Student: The target is a ribbon-helix-helix CopG domain-containing protein from Atopobiaceae.

Target sequence: MGRYTSRFELRLGEGDERALRDAAARFGMGRAELVRTLVRAAAQSDAGDAGQVLVDPRTAVRIERDVRSLGYLLNQCAHALNGIAKSCREQEVDPAALAEALEGVRWDLAAVSEGARAVQEGLGRLAGRQALRMRP

Starting 80-residue minibinder: MFSKFKKLKLDPKQEADAQEFTFLVIEVLKKAQGDRKFSKELITEIASVVFNVIMKANGVEATEEEKEEFIKDFLKIFFN

Predicted starting complex, target first:
Amino acid sequence: MGRYTSRFELRLGEGDERALRDAAARFGMGRAELVRTLVRAAAQSDAGDAGQVLVDPRTAVRIERDVRSLGYLLNQCAHALNGIAKSCREQEVDPAALAEALEGVRWDLAAVSEGARAVQEGLGRLAGRQALRMRP
Amino acid sequence: MFSKFKKLKLDPKQEADAQEFTFLVIEVLKKAQGDRKFSKELITEIASVVFNVIMKANGVEATEEEKEEFIKDFLKIFFN
């Protein structure tokens, strides 16, 4: 089953074709993927003054994935900590179980810290490449 | 509590991570106890486990004196 079921044909002048090729190379993607990315970005932009188009969609996808993963890890931390809190309120604290739960929280929190650093690095890469500006 | 981690020879990242973890545990336990006061003995046991987890995660060996000082500071922050 094909991922893309619609076809659109666009004629490009030699200068436009070169610009598209160069932009695709600069952003590390194929021309078709670049065009799809720009269309999605334009559709999601505010129609106000200047729209900003995401210039590195692979980095942007990685950031979105990393943020989703952070949410999962934080939920795991909250679940484990709520379990510890329950054990404390019920006065049924098993030291071995407590240690295992706290090791998990520490590991997940460290993973959150690493994920946050990766997101910050990805955002720095996007800022360094400058977003494409779409003029009205 | 900041000074106790510096005495344990943690680098700045290890210290920041350990502090974040420790304060998170303290805040959760404070909220969980509400008006019902958790015993000093329970909080001491938890502090001991927290210390051991931090040392294990960072590959740092500590003396019993260092552990006792950490527990004392943990209790002071928790019950203050």

Where does it sit?

Tutor: Two binder helices lie against target helices and their connecting loop, roughly from target Leu74 to Arg117. Every structure and change in binding here is predicted, not measured.

Student: Is the binder edit p.Phe21Glu worth keeping?

Tutor: No, predicted binding declines sharply. Phe21 lies against target Leu102, Val105 and Arg106, and glutamate leaves no reliable pose. This largely greasy patch probably suits a charge poorly.

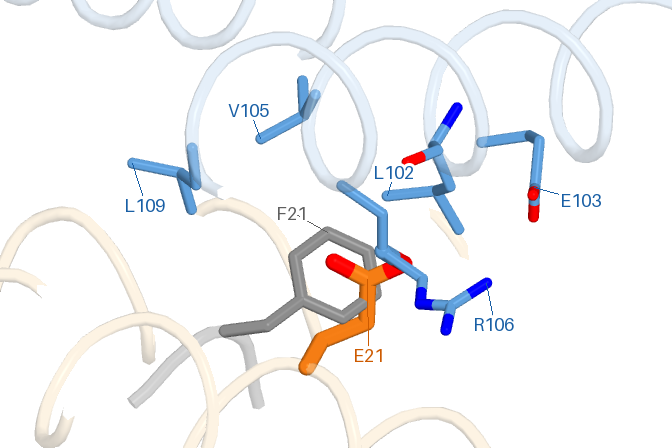
p.Phe21Glu near target Leu102, Val105 and Arg106, with the old side chain gray, the new orange and target residues blue. In every panel, a dashed line is a polar contact in that particular model; the description keeps to bonds found in a majority of the models.

Student: Does binding drop with p.Ala32Leu?

Tutor: Yes, steeply, in the prediction. Ala32 rests on target Ala85; with leucine, no convincing complex forms. A bulky hydrophobic group may not fit there.

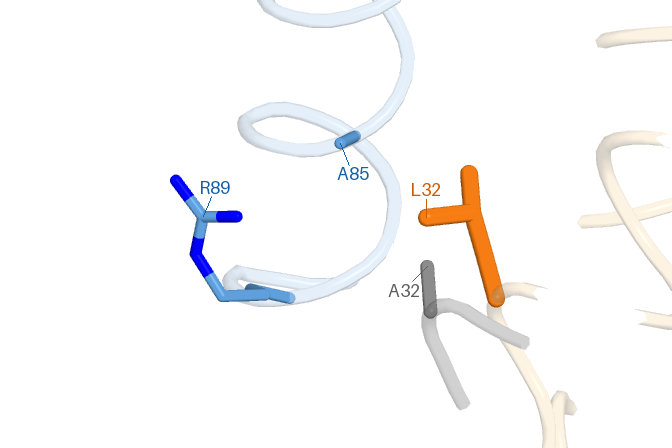
p.Ala32Leu near target Ala85 and Arg89.

Student: Does the binder do better with p.Leu42Lys?

Tutor: Yes, predicted binding improves, making this the current lead. Leucine touches target Cys88 and Val93. Lysine keeps Val93 and hydrogen-bonds to the backbone of Cys88 and Gln91. Its amine plausibly suits carbonyls exposed where the target helix ends, though contacts also shift elsewhere.

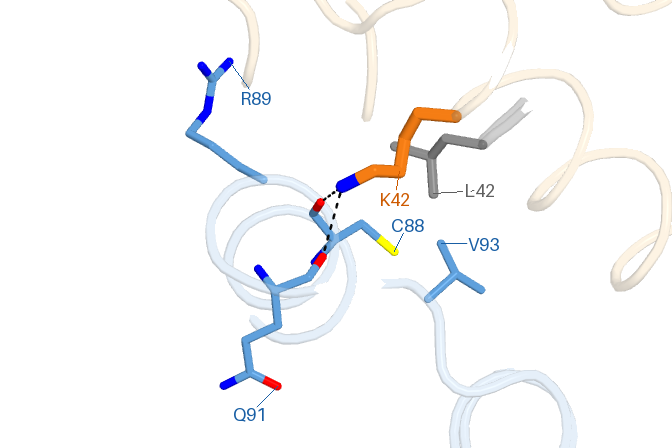
p.Leu42Lys near target Cys88, Gln91 and Val93.

Student: Does p.Glu20Tyr + p.Glu45Tyr match, exceed or fall short of the current lead?

Tutor: It is predicted to fall short. Glu20 contacts target Leu109 and hydrogen-bonds to Ser113, whereas Tyr20 only grazes them. Tyr45 trades packing against target Val93 for a backbone hydrogen bond there and contact with Pro95 and Leu98, while binder Lys42 loses Gln91 and Val93. Neither edit can be blamed alone.

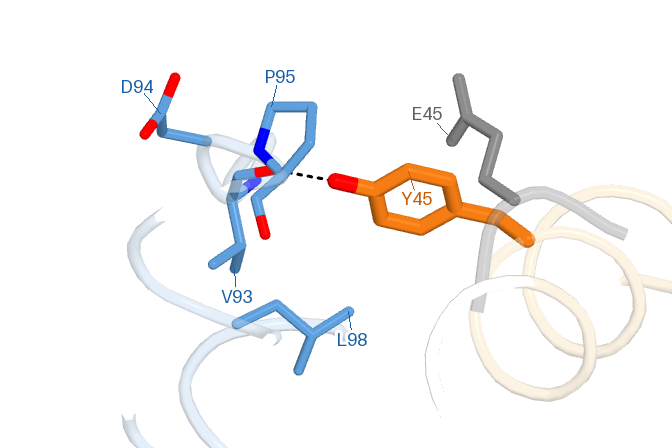
p.Glu45Tyr near target Val93, Pro95 and Leu98.

Student: What does p.Glu45Gly do to the interaction?

Tutor: It greatly loosens the modelled interaction, leaving no dependable pose. Glycine removes the side chain touching target Val93 and may also destabilize the binder's second helix.

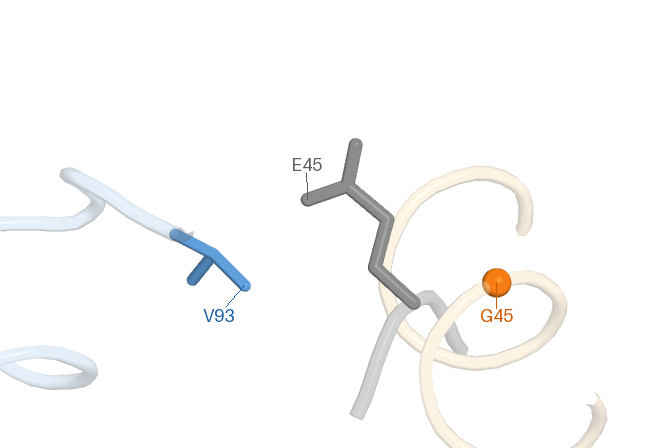
p.Glu45Gly near target Val93.

Student: Would p.Val28Ala + p.Ala32Asn be worth adopting?

Tutor: Yes, predicted binding improves, and both join the current lead. Ala28 keeps valine's contact with target Leu81 using less bulk. Asn32 preserves a backbone hydrogen bond to target Arg89, touches Ala85 and adds a hydrogen bond to Asn82. This pair alone cannot show which edit helps.

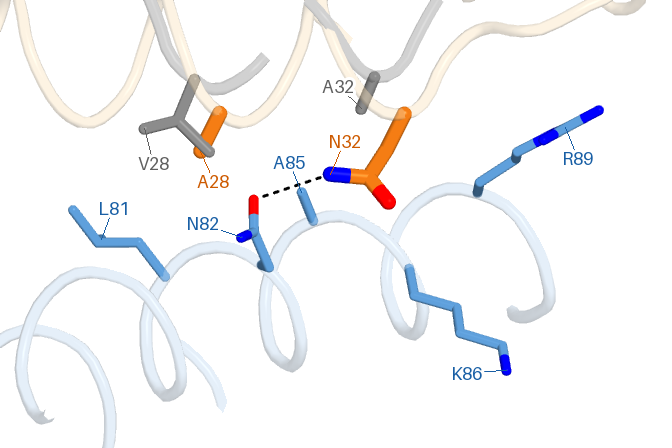
p.Val28Ala + p.Ala32Asn near target Leu81, Asn82, Ala85 and Arg89.

Student: Does p.Glu45Met lower binding?

Tutor: No, predicted binding holds steady, and Glu45 stays. Methionine exchanges target Val93 for Pro95 and Leu98, while binder Lys42 loses Val93. Position 45 apparently needs no charge, and a long, helix-friendly side chain may suffice.

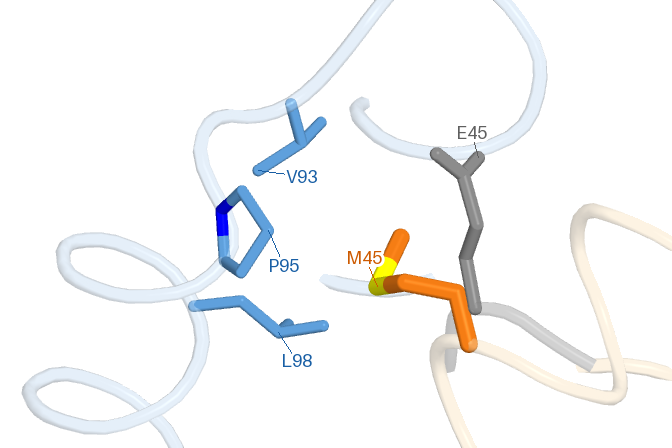
p.Glu45Met near target Val93, Pro95 and Leu98.

Student: Is binding better with p.Gln33Asp + p.Lys56His?

Tutor: No, it is predicted to be far worse, with no trustworthy pose. Gln33 only brushes target Arg89, while Lys56 forms a salt bridge with Glu103. Shorter, mostly neutral histidine would replace that poorly, but the edits are not separated.

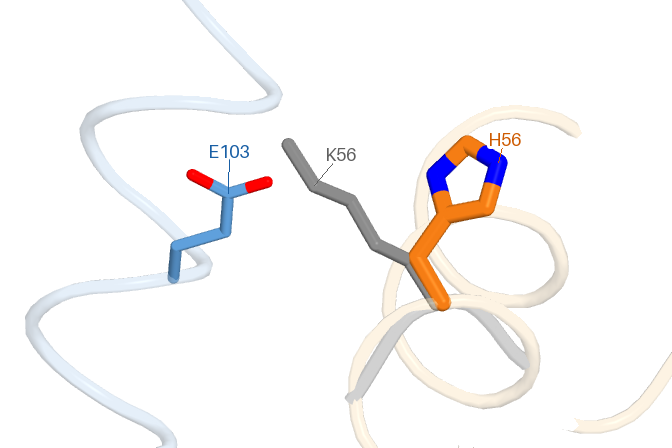
p.Lys56His near target Glu103, with the variant laid onto the earlier pose.

Student: How does p.Asn32Ala compare with the current lead?

Tutor: It retains about the same predicted binding, and Asn32 stays. Alanine keeps target Ala85 but loses the hydrogen bonds to Asn82 and Arg89, while binder Arg36 picks up Arg89. Those bonds seem dispensable, suggesting that p.Val28Ala supplied most of the earlier gain.

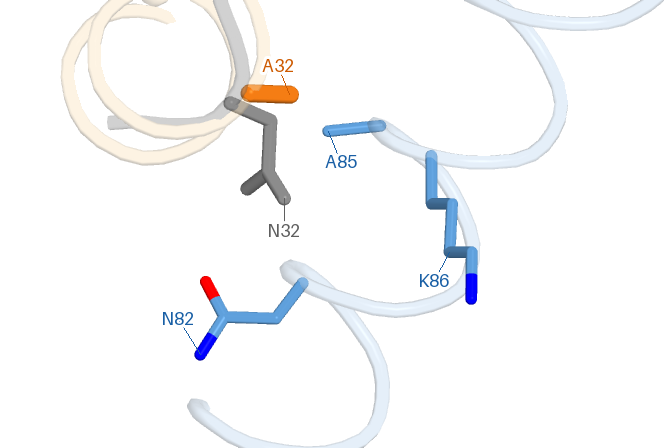
p.Asn32Ala near target Asn82, Ala85 and Lys86.

Student: What is the effect of p.Lys56Tyr?

Tutor: The predicted interaction loosens drastically, and no pose is credible. Tyrosine cannot make lysine's salt bridge with target Glu103. Together with the histidine design, this suggests that a long, positive side chain matters here.

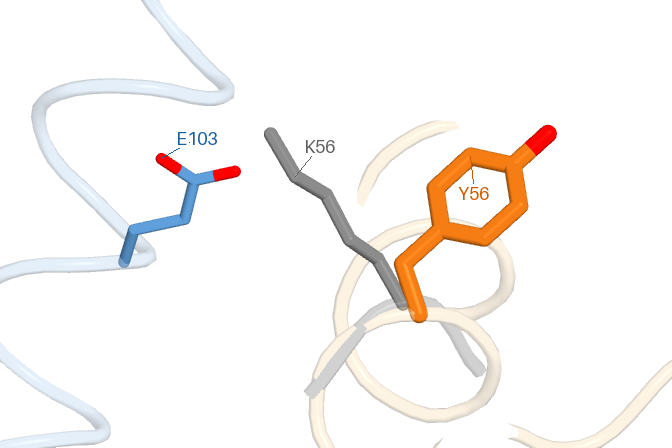
p.Lys56Tyr near target Glu103, with the variant laid onto the earlier pose.

Student: Should we keep p.Val49Ser?

Tutor: No, computed binding declines heavily. Valine nestles against target Pro95, Leu98 and Ala99. With serine the binder sits differently, and position 49 meets Leu102 instead. A small polar group probably cannot anchor that hydrophobic patch.

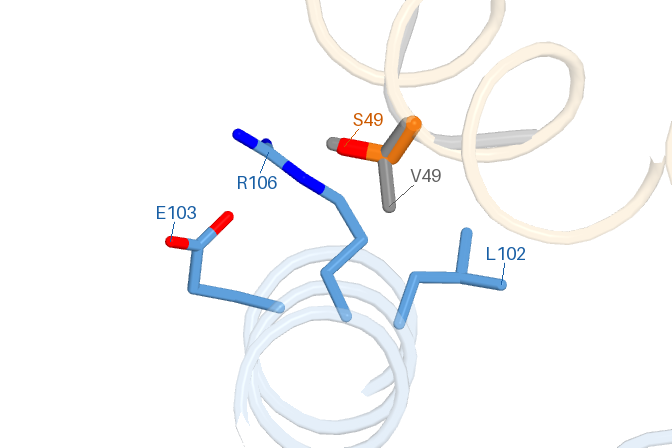
p.Val49Ser near target Leu102, Glu103 and Arg106, with the old binder laid onto the new pose.

Student: Does binding fall with p.Ala28Ile + p.Ala57Gly?

Tutor: Yes, predicted binding drops. Ile28 keeps target Leu81 and adds Asn82, but Gly57 nearly loses alanine's contact with Arg106. Binder Lys42 and Ile46 also lose target Val93 and Leu98, respectively. Crowding at 28, flexibility at 57 or both could be responsible.

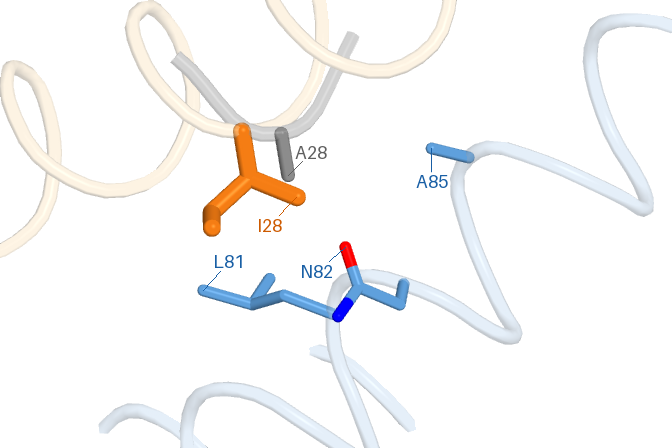
p.Ala28Ile near target Leu81, Asn82 and Ala85.

Student: Does p.Gly34Gln bind better?

Tutor: No, far worse by prediction, with no settled pose. Gly34 has no lasting target contact, so contacts do not explain this. The binder's loop may need a backbone shape that favors glycine.

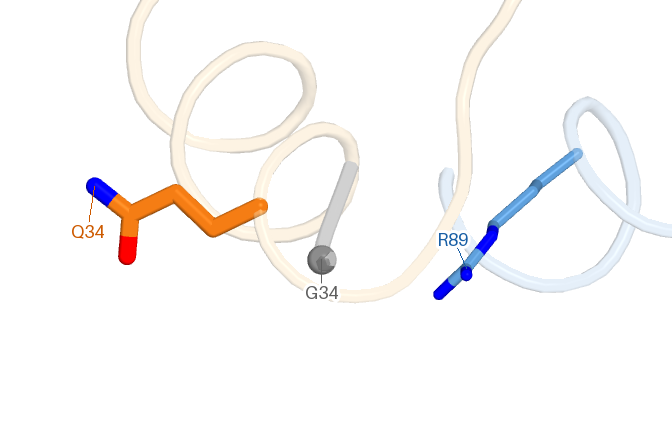
p.Gly34Gln near target Arg89, with the variant laid onto the earlier pose.

Student: Where does p.Phe21Val stand against the current lead?

Tutor: Its predicted binding falls far short. Phenylalanine now spans target Leu102, Val105, Arg106 and Leu109, and valine yields no reliable complex. Since glutamate also fails, the patch seems to need size as well as hydrophobicity.

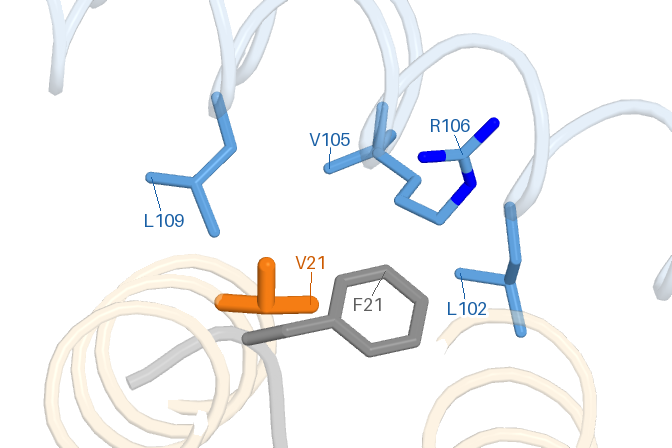
p.Phe21Val near target Leu102, Val105, Arg106 and Leu109.

Student: What does p.Leu29Phe do?

Tutor: Nothing notable; the predicted interaction holds, and Leu29 stays. The ring extends leucine's contact with target Ala85 to Ile84 and Cys88. Other binder residues lose contact with target Val105, Val93 and Cys88, perhaps cancelling the gain.

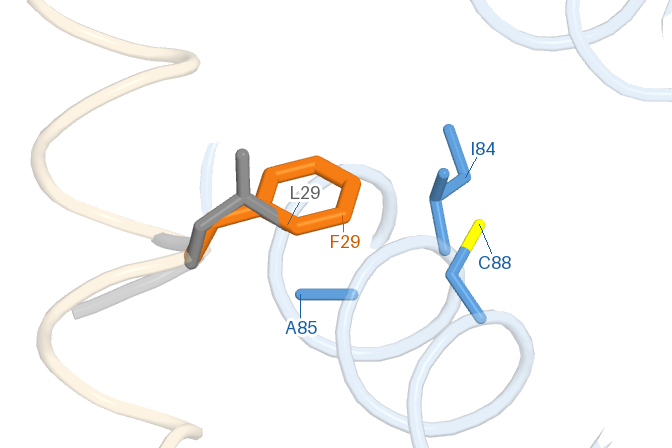
p.Leu29Phe near target Ile84, Ala85 and Cys88.

Student: Is p.Val25Tyr worth taking forward?

Tutor: No, expected binding declines sharply. Val25 only skims target Leu81 and Leu102, yet tyrosine leaves no convincing pose. The gap is probably too tight for a large ring with a hydroxyl.

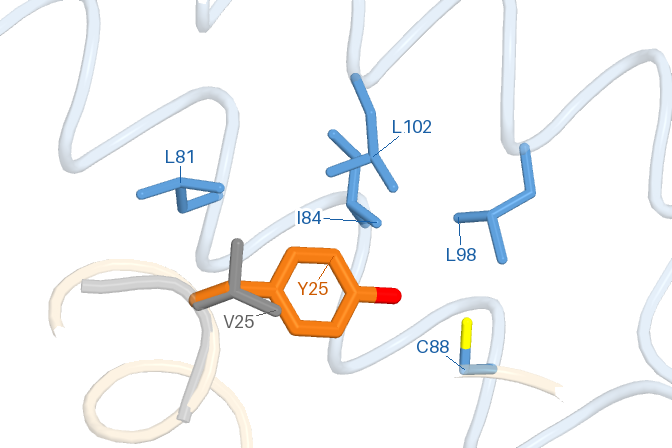
p.Val25Tyr near target Leu81, Leu98 and Leu102, with the variant laid onto the earlier pose.

Student: Does p.Glu20Trp reduce binding?

Tutor: No, predicted binding climbs, and this becomes the current lead. Glu20 has no persistent contact by this stage, whereas tryptophan lies against target Leu74, Leu109 and Val112, although binder Phe21 loses Val105. The broad indole plausibly covers hydrophobic surface that tyrosine hardly reached in the earlier paired design.

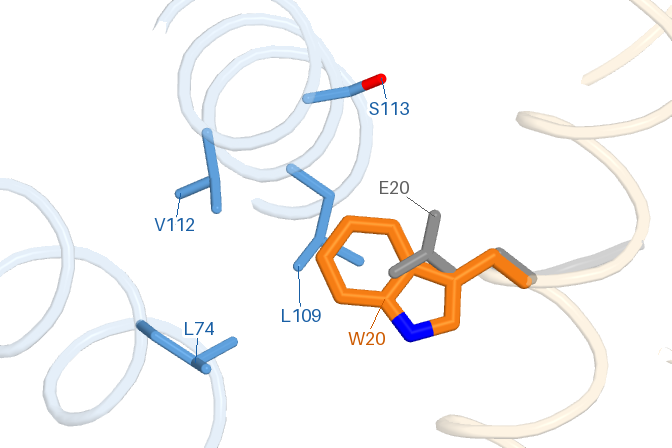
p.Glu20Trp near target Leu74, Leu109 and Val112.

Student: Which design is best overall?

Tutor: The one carrying p.Glu20Trp + p.Val28Ala + p.Ala32Asn + p.Leu42Lys. It is predicted to bind far better than the start, with a confidently modelled interface.

Final sequence: MFSKFKKLKLDPKQEADAQWFTFLVIEALKKNQGDRKFSKEKITEIASVVFNVIMKANGVEATEEEKEEFIKDFLKIFFN

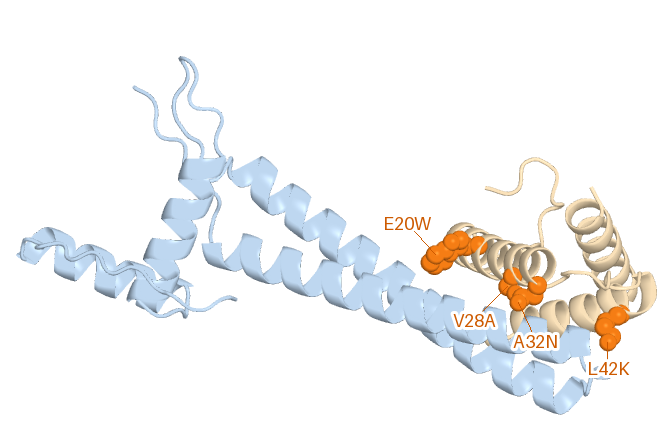
The final complex, with the target pale blue, the binder pale orange and side chains differing from the start as orange spheres.

Student: So what does this target want from a binder?

Tutor: The predictions favor a hydrophobic center: Trp20 over target Leu74, Leu109 and Val112, Phe21 over Leu102 and Leu109, and Val49 against Pro95, Leu98 and Ala99. They favor lysine at 42 for the target backbone at Cys88 and Gln91, and at 56 for Glu103.

Facing target Leu81 and Ala85, compact side chains seem best: valine at 25, probably alanine at 28, and alanine or asparagine at 32. Position 29 tolerates leucine or phenylalanine, and 45 glutamate or methionine.

They argue against shrinking or charging 21, putting serine at 49, adding hydrophobic bulk at 25 or 32, replacing Gly34, placing glycine at 45 and giving up the salt bridge at 56.